Client: The target is the phosphohistidine phosphatase SixA from Dichelobacter nodosus: MKRLIFWRHAEAGIGIGLSDLERTLSDEGQNQAKATAEWLRPFKSLPIYCSPSVRGQQTAAHLGKPVTIKELSPDEDLNTVFQALSKIKDSAIIVGHMPWIGRVVSELLGTPGGYLPFGYSEAVCLQSEDGVTWKMIARFNGETGQRTL

The starting design is an 87-residue minibinder: MHEEVREALREAAPLISMRKLRIIVDDYLVNSPELPEDPDYYLSISDGMTPEQAEALARLLDALLREVPSMTREEADEILEEVEREQ

A model of the two together, with the target as the first chain:
């Protein structure tokens, strides 16, 4: 049994004077990330893989210390992301960006070419018994506090 | 024929890499119409752009919003290959 938890970064500011990778979480983004991290606390022993973006790193830091994967960057194509994820052999938390994070989840759920919308700091927990067929087992929106399973 | 997207890509290709243009078109094919309203997405794809690049990008996004609902992936790929060959 394998679990992948996809966690979109929390809300970031417009970052006047900063590059996109340097944009930081807004005050509301910090609250969103805190809420999701609290919801994810049962999974805190899982490794966290994260985008090199500051907003991704700050989001992940509410739960634990992430390992940075360059291929989880905001402007990454889907094949590059999947190749990076294929190297993750066990259960993990993946902190990343729309649109690729929603496309990855949709592919795993059996809807190729689609996407699942993620709100800021939204986490989606997928589970597979065979490493091929995936089901969504839980979901939490850090922006609204809503949970759907 | 999707003339607005074709023309917008031709205008953008001298200014924005074909790799980036292909990613943006693919994003719209999958995620329209919600994607244009995501300020995080726009800030990410427009990062470091000159005013000329940003204007070309804005025209492309506008064309994608209007024409992608009637566009197949095969049609988009053909247009991207055509524009790339013209470079």
């Amino acid at each position: 049994m394998k679990r992948l938890i996809f966690w979109r970064h929390a809300e970031a500011g417009i970052g006047i004077g900063l590059s996109d990778l340097e944009r930081t979480l807004s005050d509301e983004g910090q609250n969103q990330a805190k809420a999701t991290a609290e919801w994810l606390r049962p999974f805190k022993s899982l490794p966290i893989y994260c985008s090199p973006s500051v907003r991704g790193q700050q989001t992940a830091a509410h739960l634990g210390k992430p390992v940075t994967i360059k291929e989880l960057s905001p402007d990454e194509d889907l094949n590059t992301v999947f190749q990076a994820l294929s190297k993750i052999k066990d259960s993990a938390i993946i902190v990343g960006h729309m649109p690729w994070i929603g496309r990855v989840v949709s592919e795993l759920l059996g809807t190729p070419g689609g996407y699942l919308p993620f709100g800021y700091s939204e986490a989606v927990c997928l589970q597979s018994e065979d490493g091929v067929t995936w089901k969504m087992i839980a979901r939490f929106n850090g922006e609204t506090g809503q949970r759907t399973l | 024929m999707h003339e607005e997207v074709r023309e917008a890509l031709r205008e953008a290709a001298p200014l924005i890499s074909m790799r980036k243009l292909r990613i943006i078109v693919d994003d719209y094919l999958v995620n329209s119409p919600e994607l244009p309203e995501d300020p995080d997405y726009y800030l990410s794809i427009s990062d470091g752009m000159t005013p000329e690049q940003a204007e070309a990008l804005a025209r492309l996004l506008d064309a994608l919003l209007r024409e992608v609902p009637s566009m197949t992936r095969e049609e988009a790929d053909e247009i991207l290959e055509e524009v790339e060959r013209e470079q």

How does it sit?

Consultant: Structures and outcomes here are all computed, with each substitution's effect inferred from a predicted interface rather than measured. The binder's helix 2 lies against target P99, R103 and Y115. Binder D38, in a loop, forms a salt bridge with target R8. On helix 4, D40 pairs with target R23 and R55, while S44 hydrogen-bonds to target D20 and D75.

Client: In which direction do D27R, L43P and D47E together push binding?

Consultant: Sharply downward, in the prediction, and the candidate has no reliable pose. Binder D27 originally pairs with target R103, L43 rests on target I14 and R23, and D47 meets target S19 and D20. Charge reversal or a proline in helix 4 could each be disruptive, but their effects aren't separated.

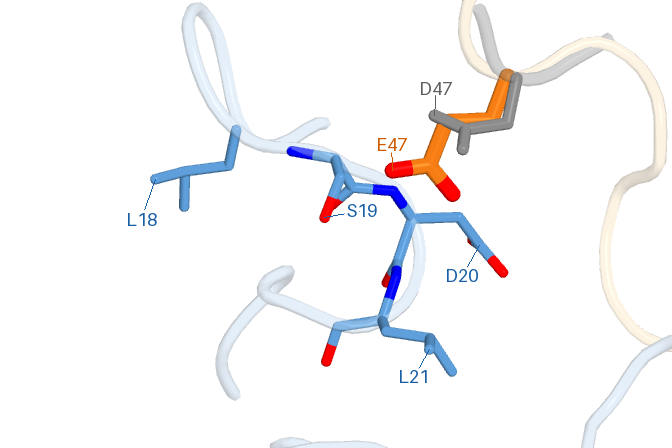
D47E laid onto the earlier pose near target S19 and D20, with the old side chain gray, the new one orange and target residues blue. Only one of the repeated predictions is pictured each time, with dashes for its possible hydrogen bonds; the discussion ignores those that don't recur across predictions.

Client: Does S44N make the association less stable?

Consultant: Yes, much less stable as modelled. Serine's small hydroxyl bonds to target D20 and D75. Asparagine can also hydrogen-bond but may be too large here, though no dependable pose shows that.

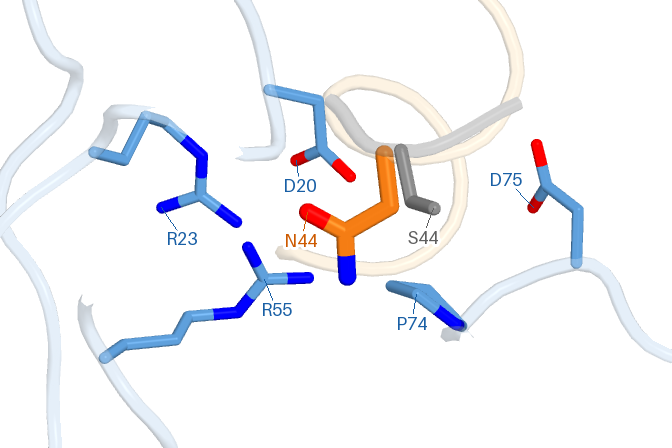
S44N overlaid on the earlier pose, among target D20, R55 and D75.

Client: Where does V30R stand relative to the running best?

Consultant: Behind it in predicted binding. On helix 2, valine nestles against target R103, G113, G114 and Y115. Arginine gains a salt bridge to target E107, but gives up most of that packing and brings positive charge beside R103, which probably outweighs the gain.

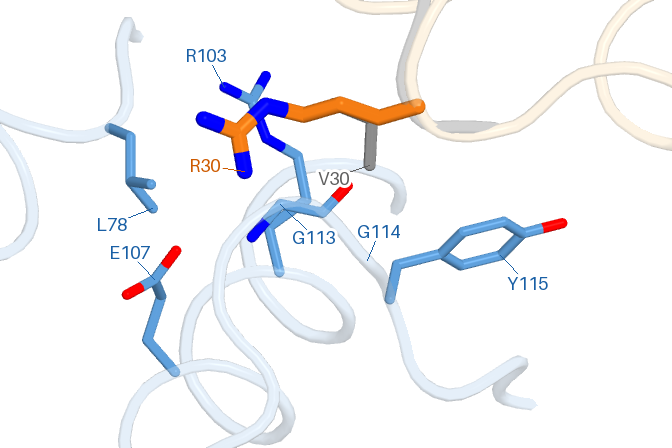
V30R with target R103, E107 and Y115.

Client: Which way does S44W push binding?

Consultant: Steeply downward, by the prediction. The serine's bonds to the target aspartates give way to no credible placement. Taken with asparagine, this suggests that position 44 has little spare room.

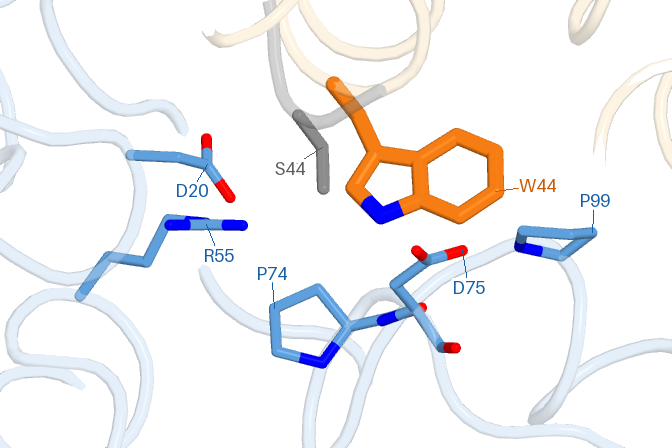
S44W near target D20, R55, P74 and D75.

Client: Does L43Y destabilize the association?

Consultant: Yes, computed stability falls. Tyrosine covers target I14 and R23 as leucine does, while neighbouring binder S44 switches its hydrogen bond from target D75 to R55. Those contacts don't clearly explain the decline.

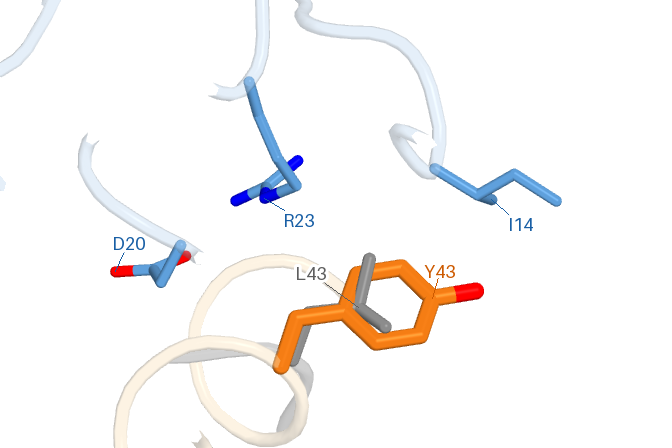
L43Y beside target I14, D20 and R23.

Client: How does the D27T candidate compare with the running best?

Consultant: About level in predicted binding, so the starting design stays. Threonine keeps the packing against target P99 but loses the salt bridge to R103. Elsewhere, binder L35 reaches P99 and binder S44 releases target D75. That salt bridge appears dispensable here.

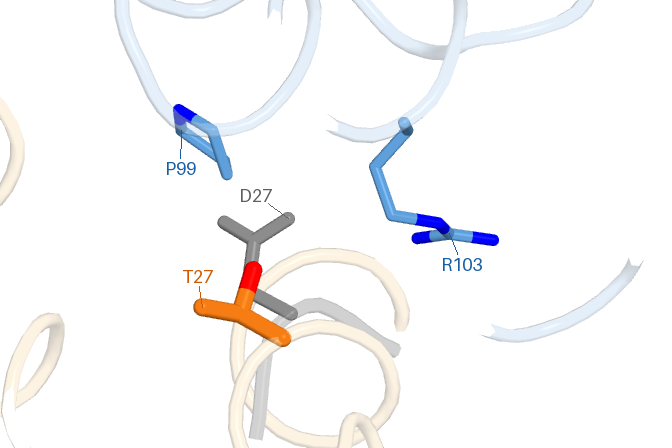
D27T with target P99 and R103.

Client: In which direction does I23F move binding?

Consultant: Nowhere much in the prediction, and it isn't kept. On helix 2, isoleucine only grazes target D75 and D77. Phenylalanine leans on D77, but a nonpolar ring presumably offers little to a carboxylate.

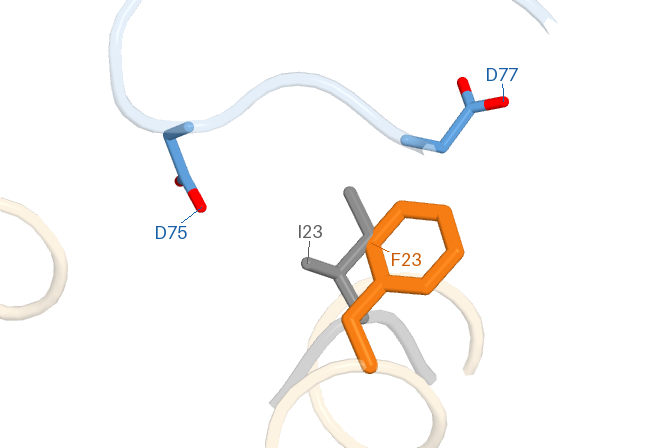
I23F facing target D75 and D77.

Client: Does Y41K make the complex less stable?

Consultant: Yes, the predicted loss is large. The helix 4 tyrosine lies against target P99, whereas the lysine candidate can't be placed with confidence. Aromatic rings pack well on proline, and a flexible, charged chain is probably a poor replacement.

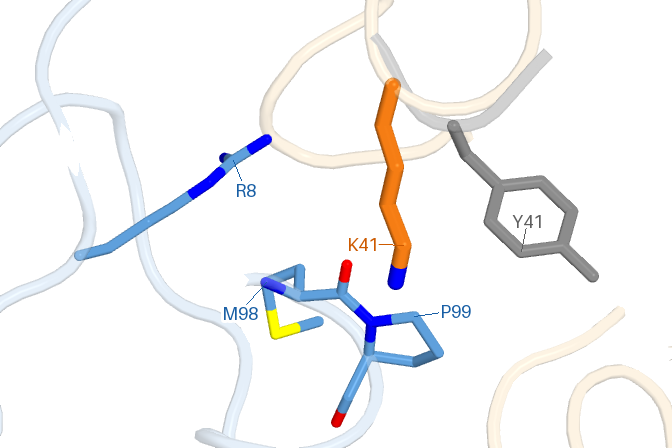
Y41K laid onto the earlier pose by target R8, M98 and P99.

Client: Where does a candidate with K20S, D47S and R73K stand?

Consultant: Far behind the running best, as computed, with its pose unresolved. Beforehand, binder K20 has no steady partner and binder R73 sits near the like charge of target R103. Loop residue D47 touches target S19 and bonds to the backbone of target D20, making its replacement a plausible but unproven cause.

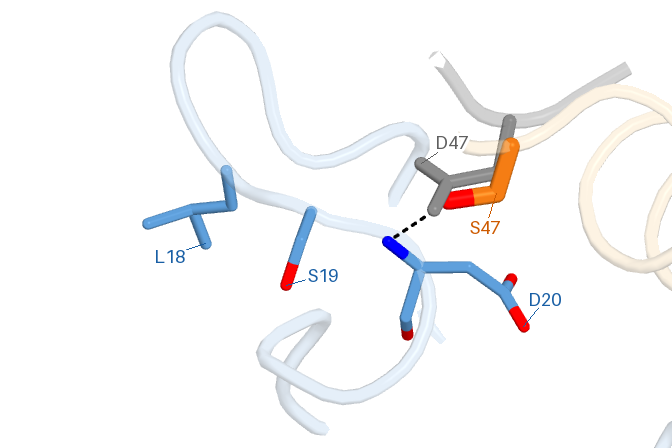
D47S near target L18, S19 and D20.

Client: Which way do D40E, L43A and R73H push binding?

Consultant: Strongly downward in the prediction, leaving no trustworthy pose. Glutamate may overreach the fit of binder D40 among target H9, R23 and R55, and alanine shortens the side chain covering target I14. Histidine should ease repulsion near target R103, but individual effects remain unknown.

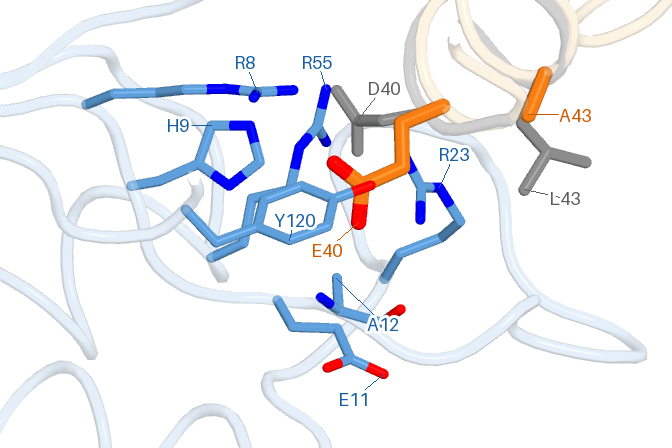
D40E and L43A overlaid on the earlier pose near target H9, R23 and R55.

Client: Does I23R make the association less stable?

Consultant: No, it is predicted to become more stable, and this candidate becomes the running best. Where isoleucine hardly reaches, arginine forms salt bridges with target D75 and D77 and hydrogen-bonds to the D75 backbone. Since phenylalanine changes little, complementary charge probably matters more than bulk. Binder K20 also pairs with D75, and binder D40 with target R8, although binder R19 lets go of target E76 and binder S44 of D75.

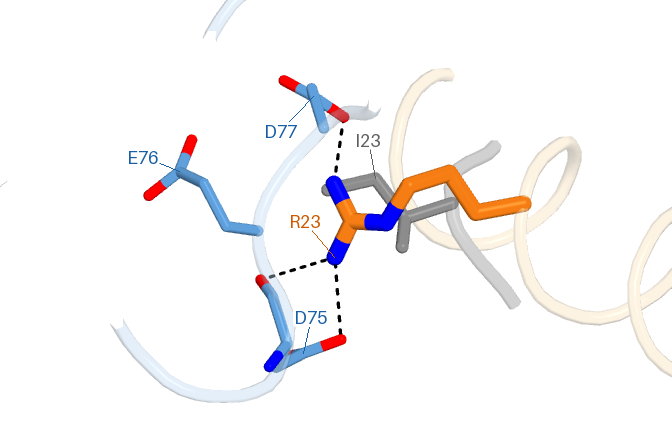
I23R with target D75, E76 and D77.

Client: Where does adding K20R, N31I and I45H leave binding?

Consultant: Behind the running best, as modelled. Binder R20 preserves the bridge to target D75, H45 packs closer on D75, and I31 adds target P99 and R103 to its Y115 contact. However, binder R19 and R23 lose their bridges to target D77, which may cost more than the packing supplies.

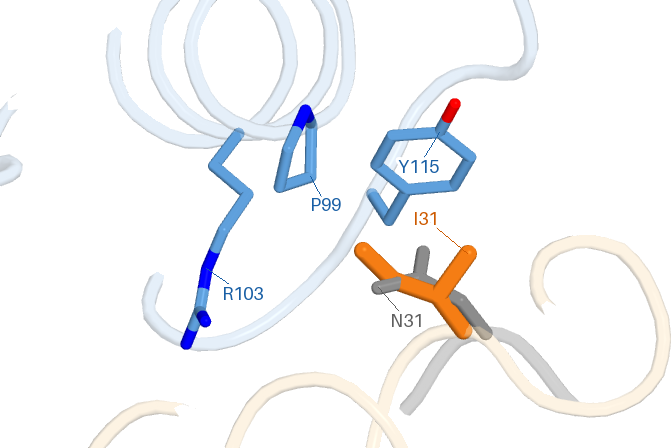
N31I among target P99, R103 and Y115.

Client: In which direction do N31H, L43N and I45A push it?

Consultant: Far downward, by the prediction. Binder H31 keeps target Y115 and adds R103, but N43 only brushes target R23, where leucine packs, and A45 loses a faint touch on target D75. Binder D38 also loses its hydrogen bond to target Y120. The interface seems to loosen broadly, with no single cause isolated.

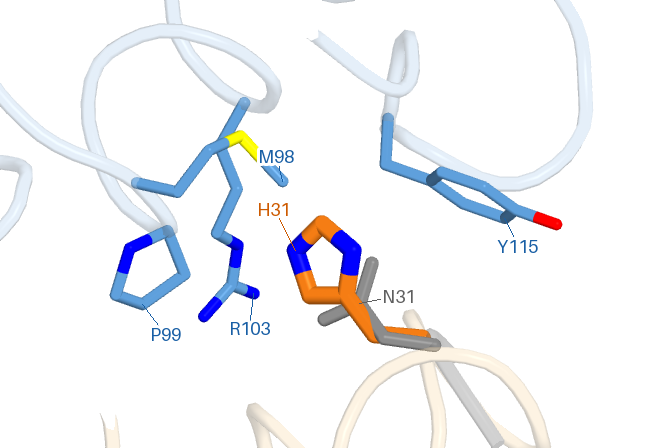
N31H near target M98, P99, R103 and Y115.

Client: Does N31M alone destabilize the association?

Consultant: No, modelled stability rises, so N31M joins I23R in the running best. Asparagine in this loop touches target Y115, while methionine spans Y115 and P99. Binder V30 gains packing on target R103 as binder L35 leaves P99. A flexible, nonpolar chain likely suits the proline and tyrosine rings.

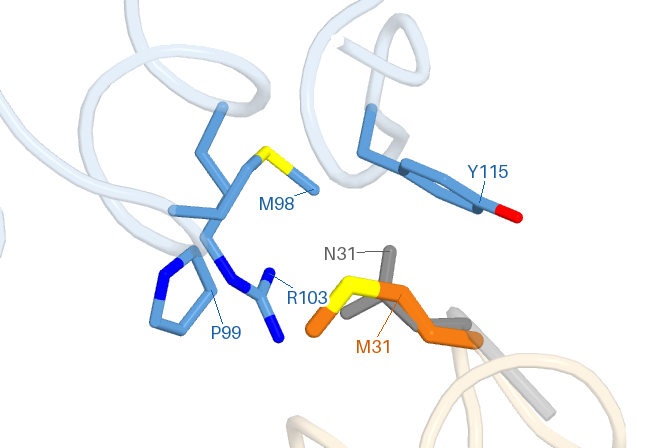
N31M beside target M98, P99 and Y115.

Client: Where does D40Q stand against that running best?

Consultant: Far behind in expected binding. Aspartate forms salt bridges with target R23 and R55. Glutamine still hydrogen-bonds to target R23 and the A12 backbone, but the bridges disappear, and binder L43 leaves target I14. This basic pocket apparently needs a negative charge.

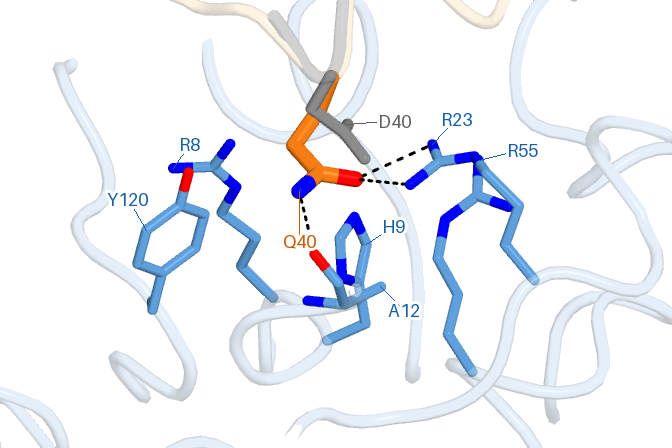
D40Q among target H9, A12, R23 and R55.

Client: Which way do S32P, L35D and L65A move binding?

Consultant: Upward in the prediction, and all three are carried forward. None of the replaced residues has a steady target contact in the previous running best. Now binder P32 rests against target Y115 and P117, and D35 on helix 3 hydrogen-bonds to Y115, while A65 on helix 5 makes no lasting contact. Binder M31 and Y41 gain packing on target M98, though binder V30 leaves target R103 and G114. Proline may also stiffen the loop, but the credit belongs to the group.

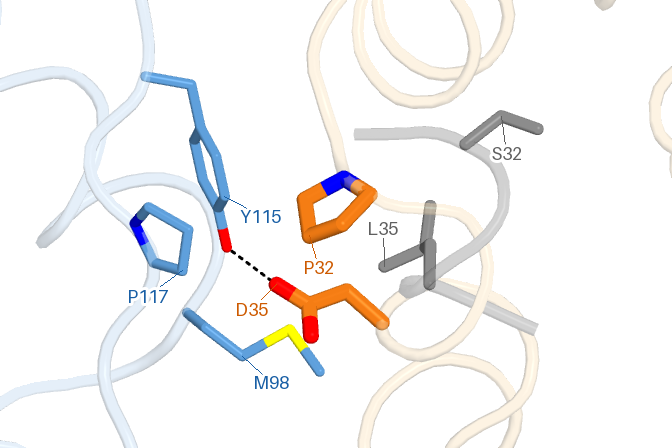
S32P and L35D near target M98, Y115 and P117, with the old binder laid onto the new pose.

Client: Does D26L make the complex less stable?

Consultant: Yes, by a wide computed margin. The helix 2 aspartate makes a backbone hydrogen bond to target R103, while leucine finds no steady partner. Binder P32, D35 and D38 also lose links to target P117, Y115 and R8, respectively. An acidic residue near R103 may help seat this whole stretch.

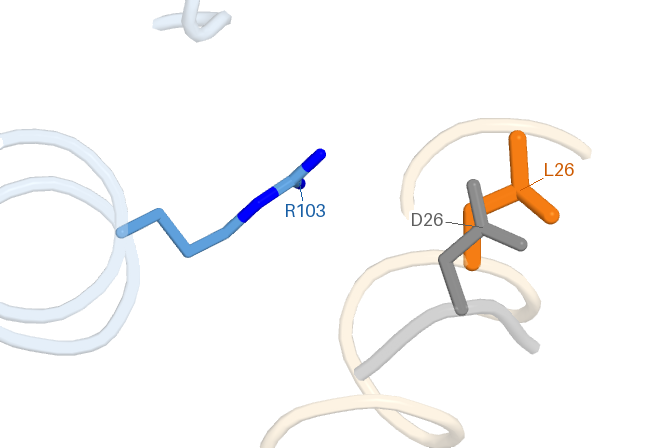
D26L with target R103.

Client: How does a candidate with binder substitutions R23Y, Y41L and I45N compare?

Consultant: It is predicted to fall far behind the running best, and its placement is uncertain. It replaces the arginine pairing with target D75 and D77, the ring against target M98 and P99, and the isoleucine now resting on D75. Any of these could contribute.

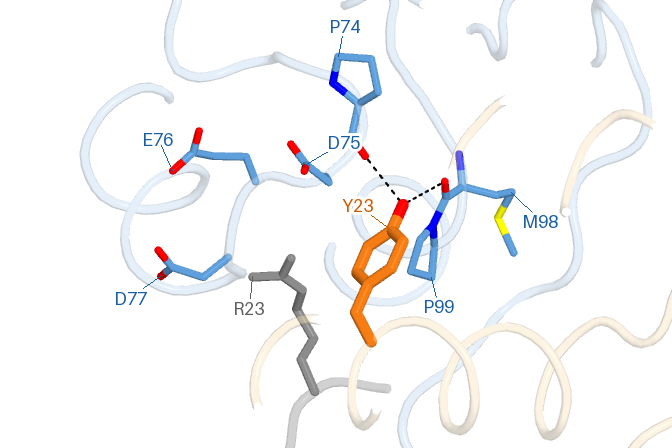
Binder R23Y near target D75, E76 and D77.

Client: In which direction does D38K push binding?

Consultant: Sharply downward, as modelled. Aspartate pairs with target R8, touches M98 and hydrogen-bonds to Y120. Lysine holds none of these, plausibly because R8 repels it. Farther away, binder R19 and R23 lose their bridges to target D77.

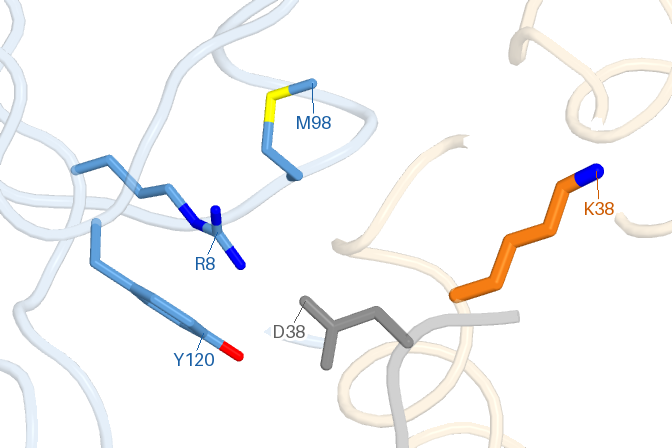
D38K beside target R8, M98 and Y120.

Client: Which design is best overall?

Consultant: The one carrying I23R, N31M, S32P, L35D and L65A. Its interface is confidently modelled, and its predicted binding is far better than the starting design's. Its sequence is: MHEEVREALREAAPLISMRKLRRIVDDYLVMPPEDPEDPDYYLSISDGMTPEQAEALARLLDALAREVPSMTREEADEILEEVEREQ

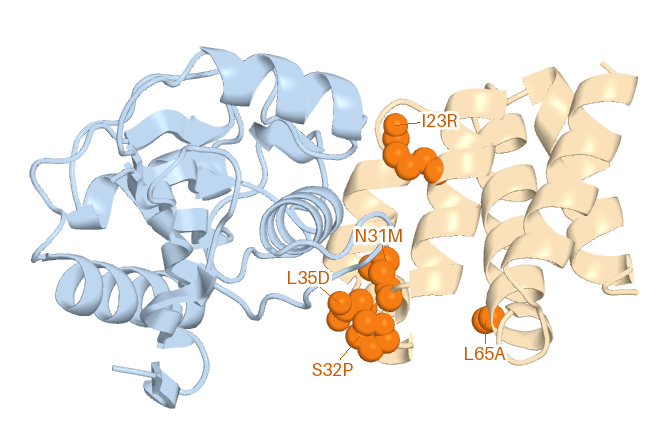
The whole final complex, with the target pale blue, the binder pale orange and side chains that differ from the start as orange spheres.

Client: What does this target want from a binder?

Consultant: The predictions favor charge matched to each patch. That means aspartates at binder positions 38 and 40, facing the target's R8, R23 and R55 cluster, and another at 26 near target R103. Opposite target D75 and D77, they favor arginine at binder position 23, supported by binder R19 and K20.

They also favor nonpolar cover over target M98, P99, Y115 and P117, supplied by binder M31 and the ring of Y41. Binder P32 and the hydrogen-bonding D35 fit there too, though their support comes only from a combined change. On helix 4, small serine is preferred at 44, and leucine over tyrosine at 43.

The predictions argue against positive charge at binder positions 30, 38 and 41, neutralizing 40, leucine at 26 and larger side chains at 44. A new contact can accompany weaker predicted binding, so each needs weighing against what the rest of the interface gives up.